# Substitutions in a nanobody designed against a Pseudonocardia protein

The target was a bacterial transcriptional activator domain-containing protein from Pseudonocardia, and the sequence used may represent just one of its domains. The site was largely helical, mixing small and hydrophobic side chains with charged ones, and ran into a loop at the end of the chain.

Target sequence: MVDAGLARHPDSTVPDRIPVLLYLVELLAGTGDTARAAQVAAELRAHPLDAASAATLSEIELDVTVR

The binder was a nanobody (VHH) of 118 residues. Both chains are numbered sequentially, so binder positions do not follow an antibody numbering scheme.

Starting binder: EVQLVESGGGLVQPGGSLRLSCAASGYTSSIRVMGWYRQAPGKGREFVAAIARSGKAKYADSVKGRFTISRDNSKNTVYLQMNSLRAEDTAVYYCAAYIFTYGLTDYWGQGTQVTVSS

Predicted complex (target, then binder):
Amino acid sequence: MVDAGLARHPDSTVPDRIPVLLYLVELLAGTGDTARAAQVAAELRAHPLDAASAATLSEIELDVTVR
Amino acid sequence: EVQLVESGGGLVQPGGSLRLSCAASGYTSSIRVMGWYRQAPGKGREFVAAIARSGKAKYADSVKGRFTISRDNSKNTVYLQMNSLRAEDTAVYYCAAYIFTYGLTDYWGQGTQVTVSS
């Protein structure tokens, strides 16, 4: 089963998933799935991010646009 | 809709400098990345530089150390300082802006000509 539970958890659980979602965005960007990469990036930005996660996401957002 | 207005292009001798500006207007609150691309005659469009809202920047290898991209988020404006210009930098330079919502949406300016010629 697809892990729908990660998408449905309260906002307090999003910080725990941030490293996995950042990895997913990077993977989608690397495979050329720009639309899905942008969707996951936008979802991450809908929630507070610590400075390290925000910096990592900014790098990925740059990578998505320059491909 | 987002509109991009470029300025600062022109004719310059090799070794010279130019500064390009691109101001975004319209629906600008969701712009995450702005950047510059260029297209020389008979060639495809190539990446030059991009900058995130945070100030993080990325450059093409061919311009590293010579070009600097910067951004003024309060004015939704991106700048490209081009130093040590070479003939191979001759191109139409396009400003781009990227929005991350239901996918990647891009907006483009009409371009500004940069000509490096002795």

Every structure and binding outcome described here came from computation, not from experiment.

In the starting model, the binder's CDR1 placed Arg32 in a salt bridge with target Glu61 and Val33 against target Glu61, Leu62 and Thr65. In CDR2, Ala52 met target Leu62, while Lys56 and Lys58 paired with target Glu59 and Asp63, respectively. CDR3 laid Phe100 across target Ala38, Ala41, Glu61, Val64 and Thr65, set Tyr98 against that same threonine, and made a backbone hydrogen bond between Tyr102 and target Gln39. From the framework, Tyr37 hydrogen-bonded to the backbone of target Thr65, and Phe47 rested on target Val66.

Each round introduced substitutions into the reference, meaning the best binder up to that point.

## Round 1: S54K + K58I

Once S54K + K58I was introduced, binding was expected to decrease relative to the reference. Of these CDR2 residues, Ser54 had only grazed target Ser58, but Lys58 had formed a salt bridge with target Asp63. Isoleucine cannot supply that charge, which may have contributed, although the variant could not be placed reliably on the target. The starting design remained the reference.

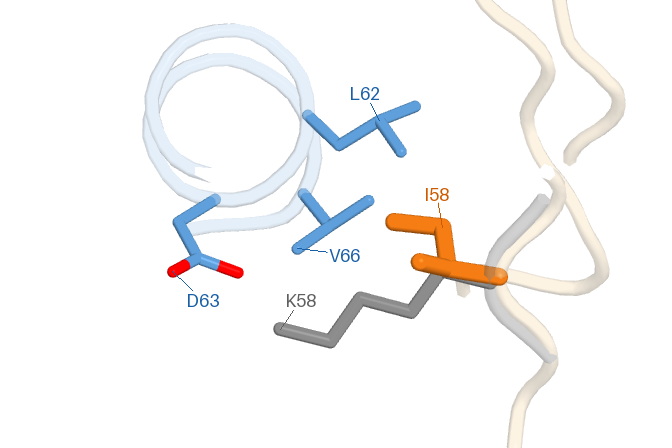
K58I is shown near target Leu62, Asp63 and Val66, with the variant laid onto the earlier pose, the old side chain in gray, the new one in orange and target residues in blue. Throughout, dashed lines are the polar contacts of just the one model drawn; the text counts only contacts that most of the models share.

## Round 2: Y98F + D106E

The binder bearing Y98F + D106E outperformed the reference in predicted binding. In CDR3, Phe98 kept the tyrosine's contact with target Thr65 while shedding a hydroxyl, a group that is costly to bury without a partner. Asp106 had made no lasting contact, whereas the longer Glu106 just reached the oppositely charged target Arg67. Either change could have helped, and both were carried forward.

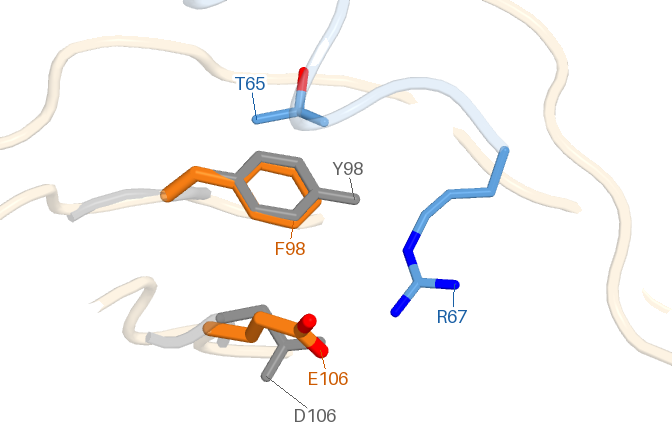
Y98F + D106E is shown with target Thr65 and Arg67.

## Round 3: R32L + L104Y

It seemed that R32L + L104Y left predicted affinity much lower. Binder Arg32 had lain against target Arg45, despite their like charges, while forming a salt bridge with target Glu61. Leu104, in CDR3, had rested on target Thr34. The modelling settled on no dependable arrangement for the variant, so either the missing charge or the bulkier ring could have been responsible. Neither was kept.

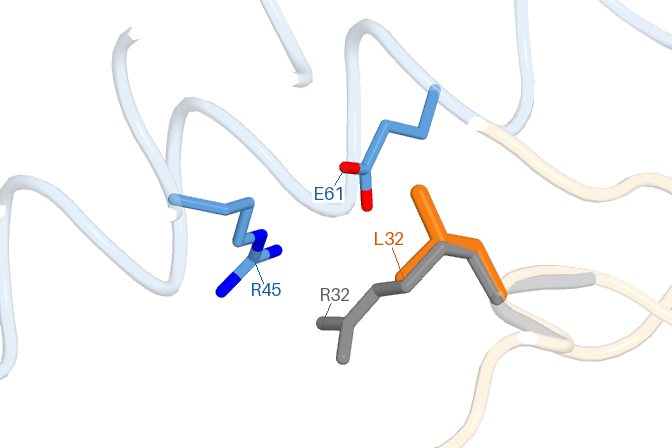
R32L is shown beside target Arg45 and Glu61, with the variant laid onto the earlier pose.

## Round 4: K56W + G103R

K56W + G103R gave a binder predicted to hold the target more loosely than the reference. Trp56 met target Glu59 and Leu62 as the lysine had, but offered no positive charge to the glutamate. In CDR3, Arg103 brushed target Ala35 and Ala38, gaining nothing over glycine. Binder Ala52 also lost its contact with target Leu62, suggesting that the added bulk disturbed the fit. The reference was unchanged.

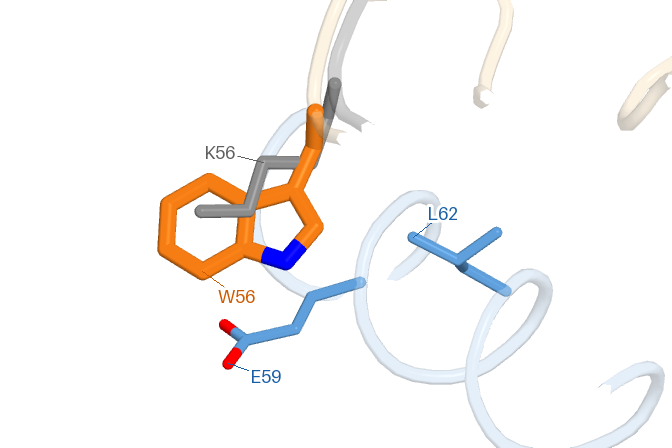
K56W is shown against target Glu59 and Leu62.

## Round 5: F98V + L104I

The predicted effect of F98V + L104I was weaker binding. Binder Phe98 had covered target Thr65, and Leu104 had met target Thr34. Both replacements were hydrophobic but branched close to the backbone, and valine has much less reach than phenylalanine. Shape may therefore have mattered, though the variant's position on the target was uncertain. The pair was dropped.

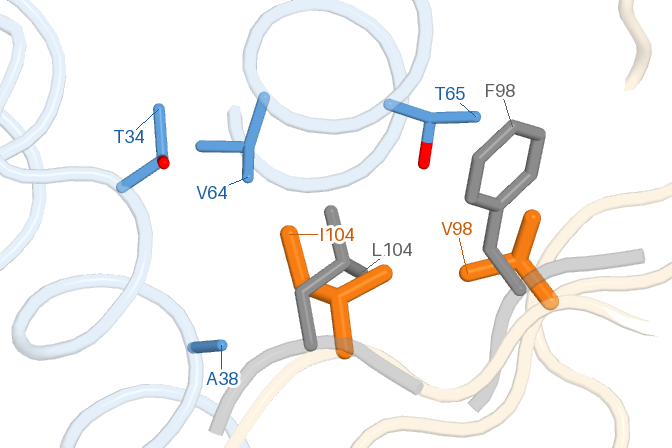
F98V + L104I is shown with target Thr34, Ala38, Val64 and Thr65.

## Round 6: V33R + K56H

V33R + K56H was predicted to make a far poorer binder than the reference. Binder Val33 had nestled among target Glu61, Leu62 and Thr65, a setting that a long, charged arginine could plausibly overcrowd. Histidine also shortened and largely neutralized binder residue 56, which had lain along target Glu59 and Leu62. No trustworthy complex emerged to test these explanations, and the reference stood.

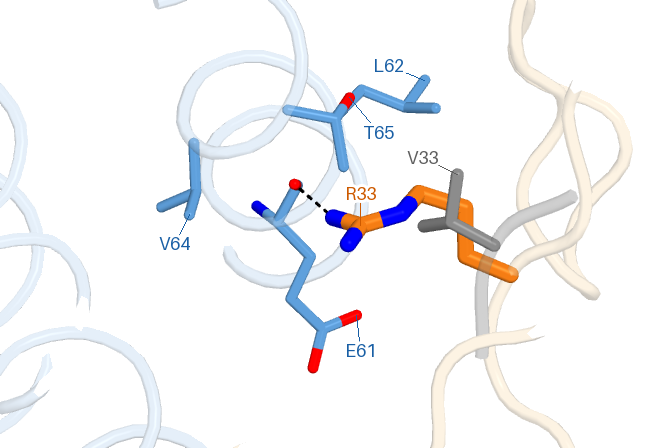
V33R is shown among target Glu61, Leu62, Val64 and Thr65.

## Round 7: F98Y + F100G

With F98Y + F100G in place, binding was expected to fall sharply, and the variant could not be docked with confidence. Binder Phe100 had spanned target Ala38, Glu61, Val64 and Thr65, and glycine removed that entire ring while making the loop more flexible. Since tyrosine at binder position 98 had been tolerated in the starting design, the missing ring was the likelier main cause. Both substitutions were discarded.

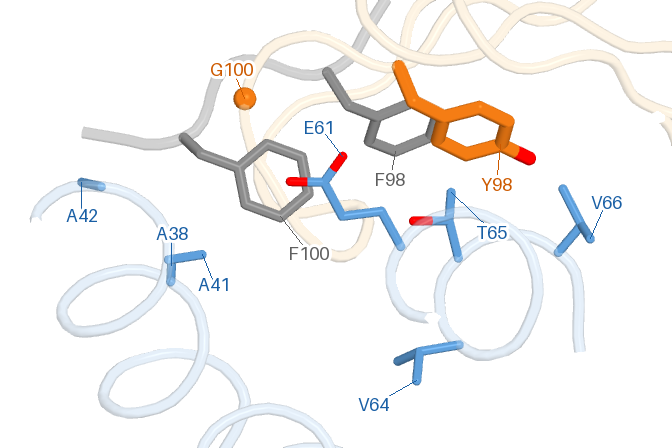
F98Y + F100G is shown with target residues including Ala38, Glu61, Val64 and Thr65.

## Round 8: A50G + S54D

The binder carrying A50G + S54D surpassed the reference in the predictions. In CDR2, Ser54 had merely skimmed target Ser58, but Asp54 formed a hydrogen bond with it, a carboxylate being a good acceptor for a serine hydroxyl. Gly50 stayed marginally in touch with target Leu62 and lost the alanine's faint contact with target Val66. The new bond was the more evident explanation, although its effect was not isolated. This variant became the reference.

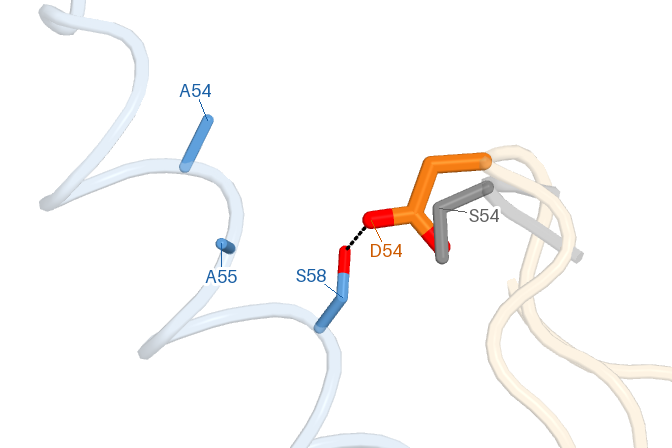
S54D is shown beside target Ala54, Ala55 and Ser58.

## Round 9: R32F + F98Y

R32F + F98Y appeared to leave modelled affinity far lower, with no reliable binding geometry. Phenylalanine at binder position 32 could in principle stack against target Arg45, but it could not replace the salt bridge to target Glu61. The result echoed the earlier leucine variant, although the hydroxyl restored at binder position 98, beside target Thr65, may have added to the loss. The reference was retained.

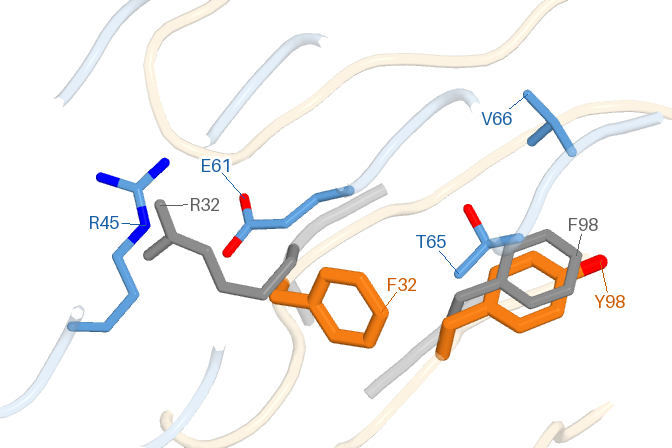
R32F + F98Y is shown with target Arg45, Glu61, Thr65 and Val66.

## Round 10: R32K + Y102W

R32K + Y102W produced a looser predicted binder than the reference. Binder Lys32 still lay against target Arg45 but made no salt bridge with target Glu61. Trp102, like the tyrosine in the reference, had only a glancing contact with target Gln39. Positive charge alone thus seemed insufficient at binder position 32, perhaps because the bridge needed arginine's longer reach and broad guanidinium group. Neither substitution was adopted.

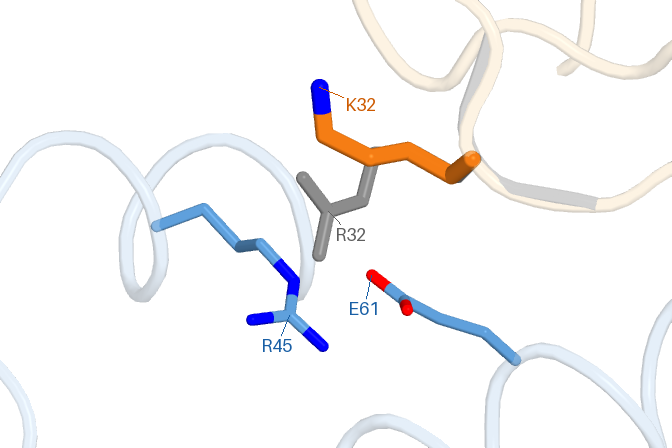
R32K is shown with target Arg45 and Glu61.

## Round 11: I51T + Y102F

The computed effect of I51T + Y102F was that binding became neither stronger nor weaker. In CDR2, Thr51 grazed target Leu62 just as isoleucine had. Phe102 remained at the fringe of target Gln39 and also brushed target Ala35. Binder Lys56 gained a contact with target Ala55, without evident benefit. Both substituted positions appeared peripheral, and the reference stayed in place.

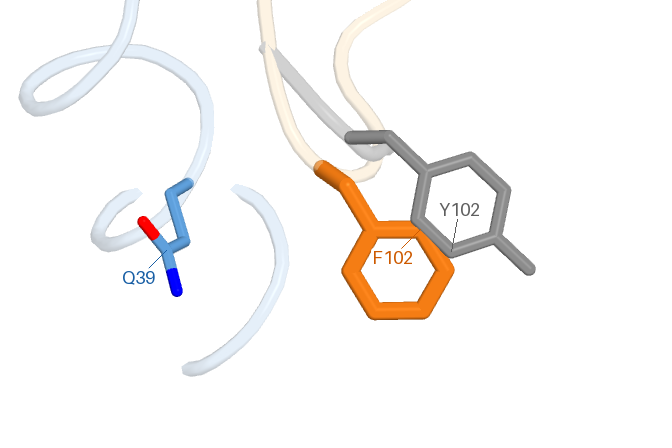
Y102F is shown near target Gln39.

## Round 12: A57V + E106Y

A57V + E106Y was expected to give a poorer binder than the reference. CDR2 residue 57 touched target Leu62 only lightly as either alanine or valine, and binder residue 106 had no persistent target contact as either glutamate or tyrosine. Binder Lys56 even gained contacts with target Ala55 and Ser58. The contacts did not explain the decline, and the pair was set aside.

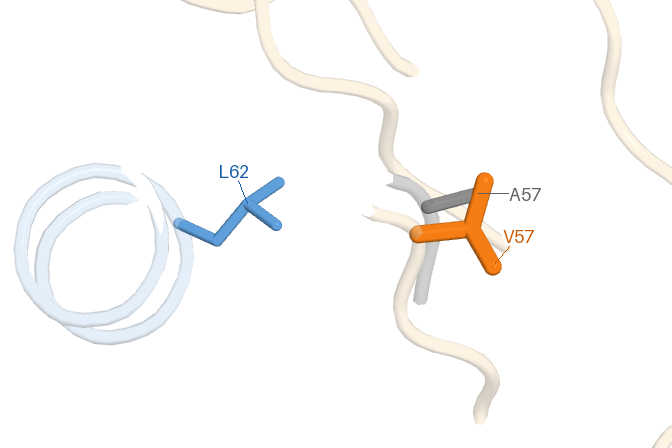
A57V is shown near target Leu62.

## Round 13: D54S + E106L

After D54S + E106L, binding was expected to drop steeply, and the variant had no well-defined placement. The first substitution removed the binder aspartate that hydrogen-bonded to target Ser58. The second removed a charge from CDR3 that had no steady partner. Earlier references had accommodated Ser54, so the lost bond alone seemed an incomplete explanation for so large a fall. The reference was kept.

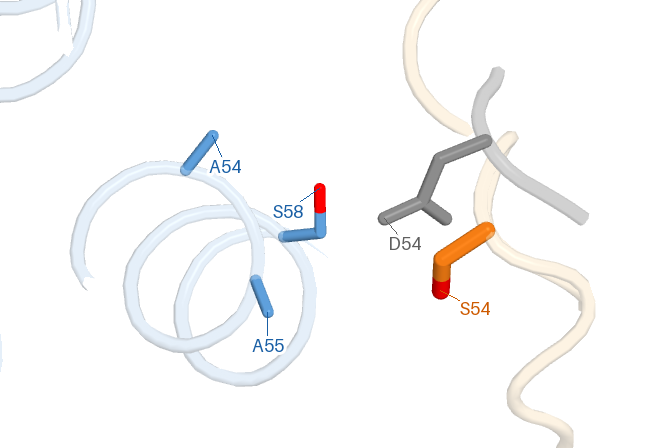
D54S is shown with target Ala54, Ala55 and Ser58.

## Round 14: F98Q + Y102A

The binder bearing F98Q + Y102A underperformed the reference in the modelling. Gln98 still lay against target Thr65, while Ala102 made only faint contacts with target Ala35 and Gln39. Because binder residue 102 had contributed little contact, the polar, flexible glutamine may have been the problem, covering the threonine less favorably than a phenyl ring. Neither change went forward.

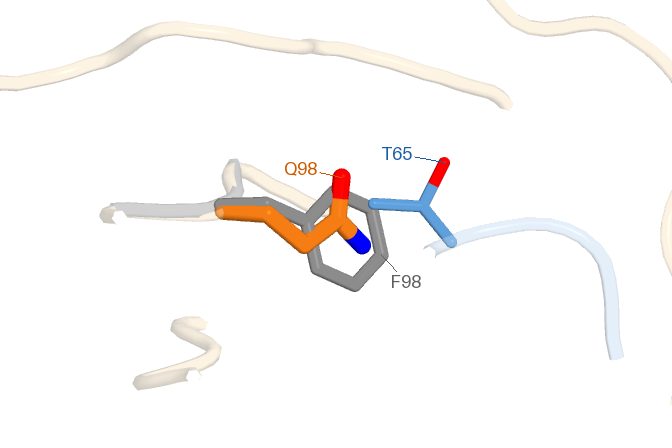
F98Q is shown against target Thr65.

## Round 15: D54T + F98Y

D54T + F98Y seemed to lower predicted affinity. Binder Thr54 kept only a slight contact with target Ser58 in place of the aspartate's hydrogen bond, and Tyr98 met target Thr65 much as phenylalanine had. The result was consistent with a preference for Asp54 and Phe98 in the binder, without separating the two, and both were retained.

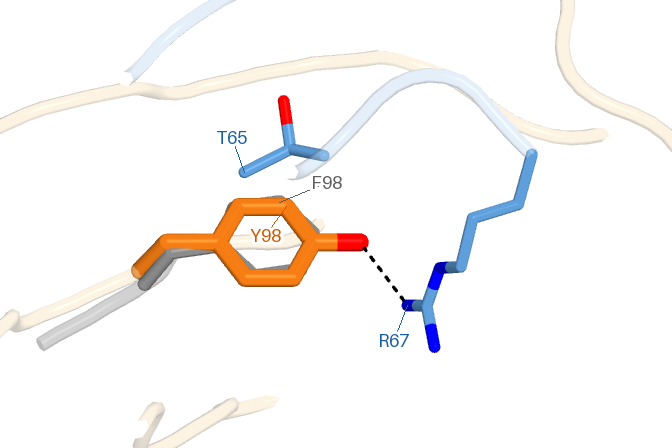
F98Y is shown with target Thr65 and Arg67.

## Round 16: F100V + Y102M

F100V + Y102M yielded a much looser predicted binder, whose orientation on the target remained unresolved. Binder Phe100 had covered target Ala38, Ala41, Glu61, Val64 and Thr65, whereas Tyr102 had scarcely reached target Gln39. Valine preserved hydrophobic character but was probably too small to span this patch, in line with the earlier glycine variant. The reference did not change.

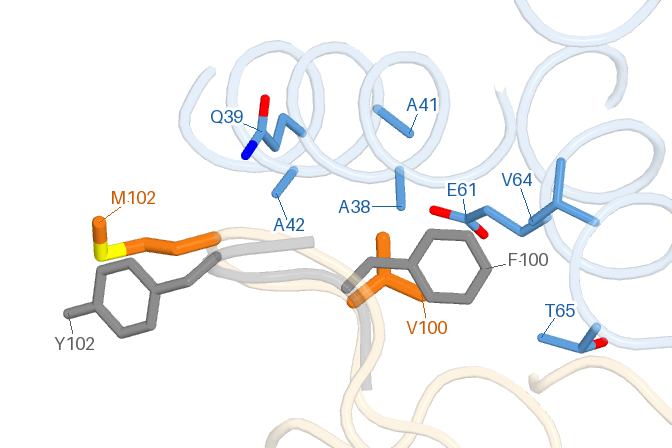
F100V + Y102M is shown with target residues including Ala38, Gln39, Ala41, Glu61, Val64 and Thr65.

## Round 17: T101D + Y102Q

The predicted effect of T101D + Y102Q was stronger binding. In CDR3, Asp101 kept the threonine's light contacts with target Gln39 and Ala42 and added one with target Ala38. Gln102 brushed target Ala35 as well as Gln39. Binder Lys56 gained a contact with target Ala55, but that had happened before without improvement. Polar side chains may suit this edge of the interface, though the contacts gave no clear explanation. Both substitutions entered the reference.

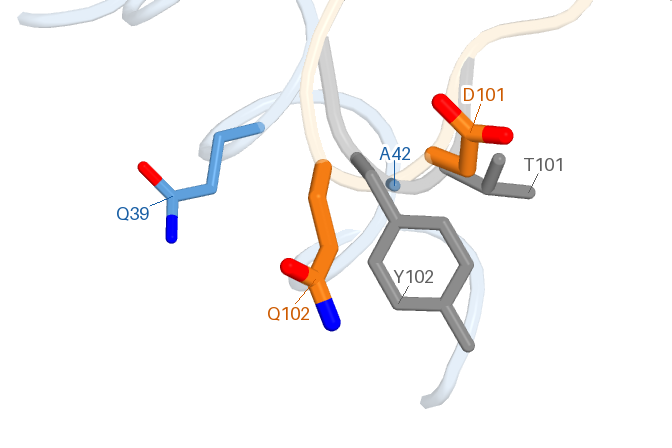
T101D + Y102Q is shown near target Gln39 and Ala42.

## Round 18: D101W + G103R

D101W + G103R gave what was computed to be a far poorer binder than the reference. Binder Trp101 pressed against target Ala38, Ala41 and Glu61, on the patch used by Phe100, while Arg103 lost the glycine's light contacts with target Ala35 and Ala38. The hydrogen bond from binder Tyr37 moved from the backbone of target Thr65 to that of Val66. Binder Phe100 also lost target Thr65, and Lys56 lost target Ala55. The added bulk seemed to have shifted the binder at the expense of established contacts, and the variant was discarded.

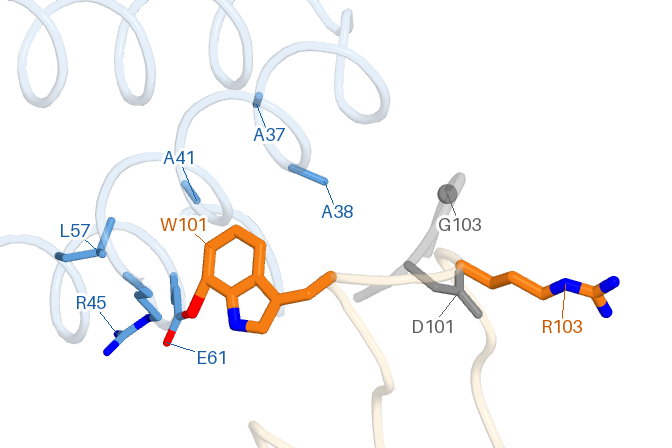
D101W + G103R is shown with target residues including Ala38, Ala41 and Glu61, with the old binder laid onto the new pose.

## Round 19: R32G + A52W

Once R32G + A52W was introduced, binding was expected to decrease. Binder Gly32 made no lasting target contact, forfeiting the salt bridge with target Glu61. Trp52 extended beyond the alanine's contact with target Leu62 to reach target Arg45, Ser58 and Glu61, and binder Leu104 gained a contact with target Ala38. The tryptophan may have filled some of the space vacated by arginine, but apparently did not make up for its loss. The reference stood.

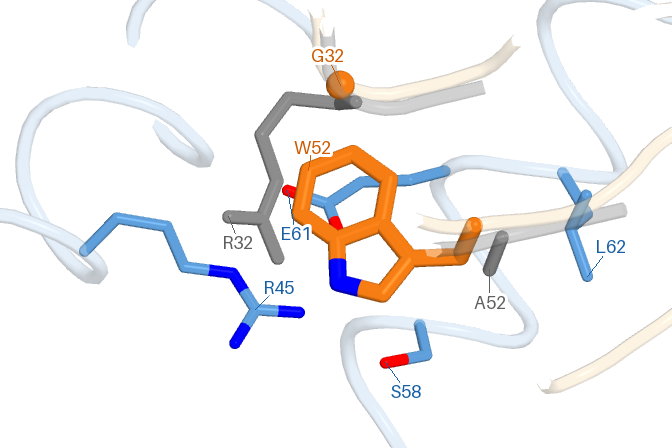
R32G + A52W is shown with target Arg45, Ser58, Glu61 and Leu62.

## The final design and the target's preferences

The best design was the one from round 17, carrying A50G + S54D + Y98F + T101D + Y102Q + D106E. It was predicted to bind far better than the starting design, with moderate confidence in the modelled interface.

Final binder: EVQLVESGGGLVQPGGSLRLSCAASGYTSSIRVMGWYRQAPGKGREFVAGIARDGKAKYADSVKGRFTISRDNSKNTVYLQMNSLRAEDTAVYYCAAFIFDQGLTEYWGQGTQVTVSS

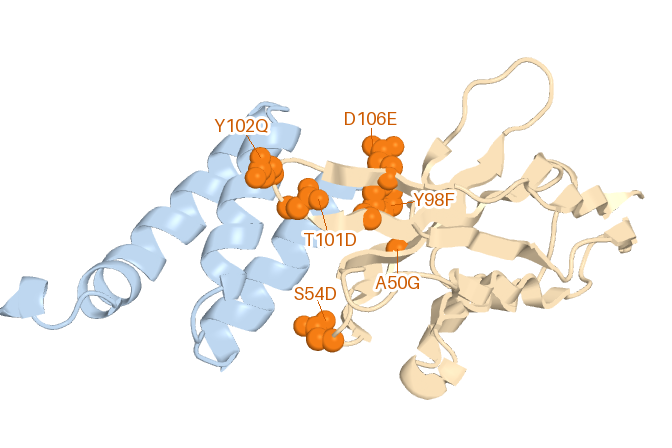
The whole final complex is shown with the target in pale blue, the binder in pale orange and the side chains that differ from the start as orange spheres.

Because substitutions came in pairs, preferences at single positions remained inferences. At the hydrophobic center, the predictions favored a binder with Phe100 across target Ala38, Glu61, Val64 and Thr65, Phe98 on target Thr65, and a compact Val33 against target Glu61, Leu62 and Thr65. Binder Ala52 on target Leu62 and Leu104 on target Val64 completed this surface. Framework Tyr37 and Phe47, which were never varied, held the backbone of target Thr65 and the side of target Val66.

Around that center, the predictions favored specific polar partners from the binder: Arg32 for target Glu61, Asp54 for target Ser58, Lys58 for target Asp63, and Lys56 alongside target Glu59. The polar Asp101 and Gln102 suited the rim of CDR3, and Glu106 was favored despite having no steady contact.

The predictions argued against replacing binder Arg32, even with lysine, against shrinking Phe98 or Phe100, and against bulky residues at binder positions 33, 101 and 103. Extra contact was not expected to help when it came at the cost of the salt bridges and aromatic packing already in place.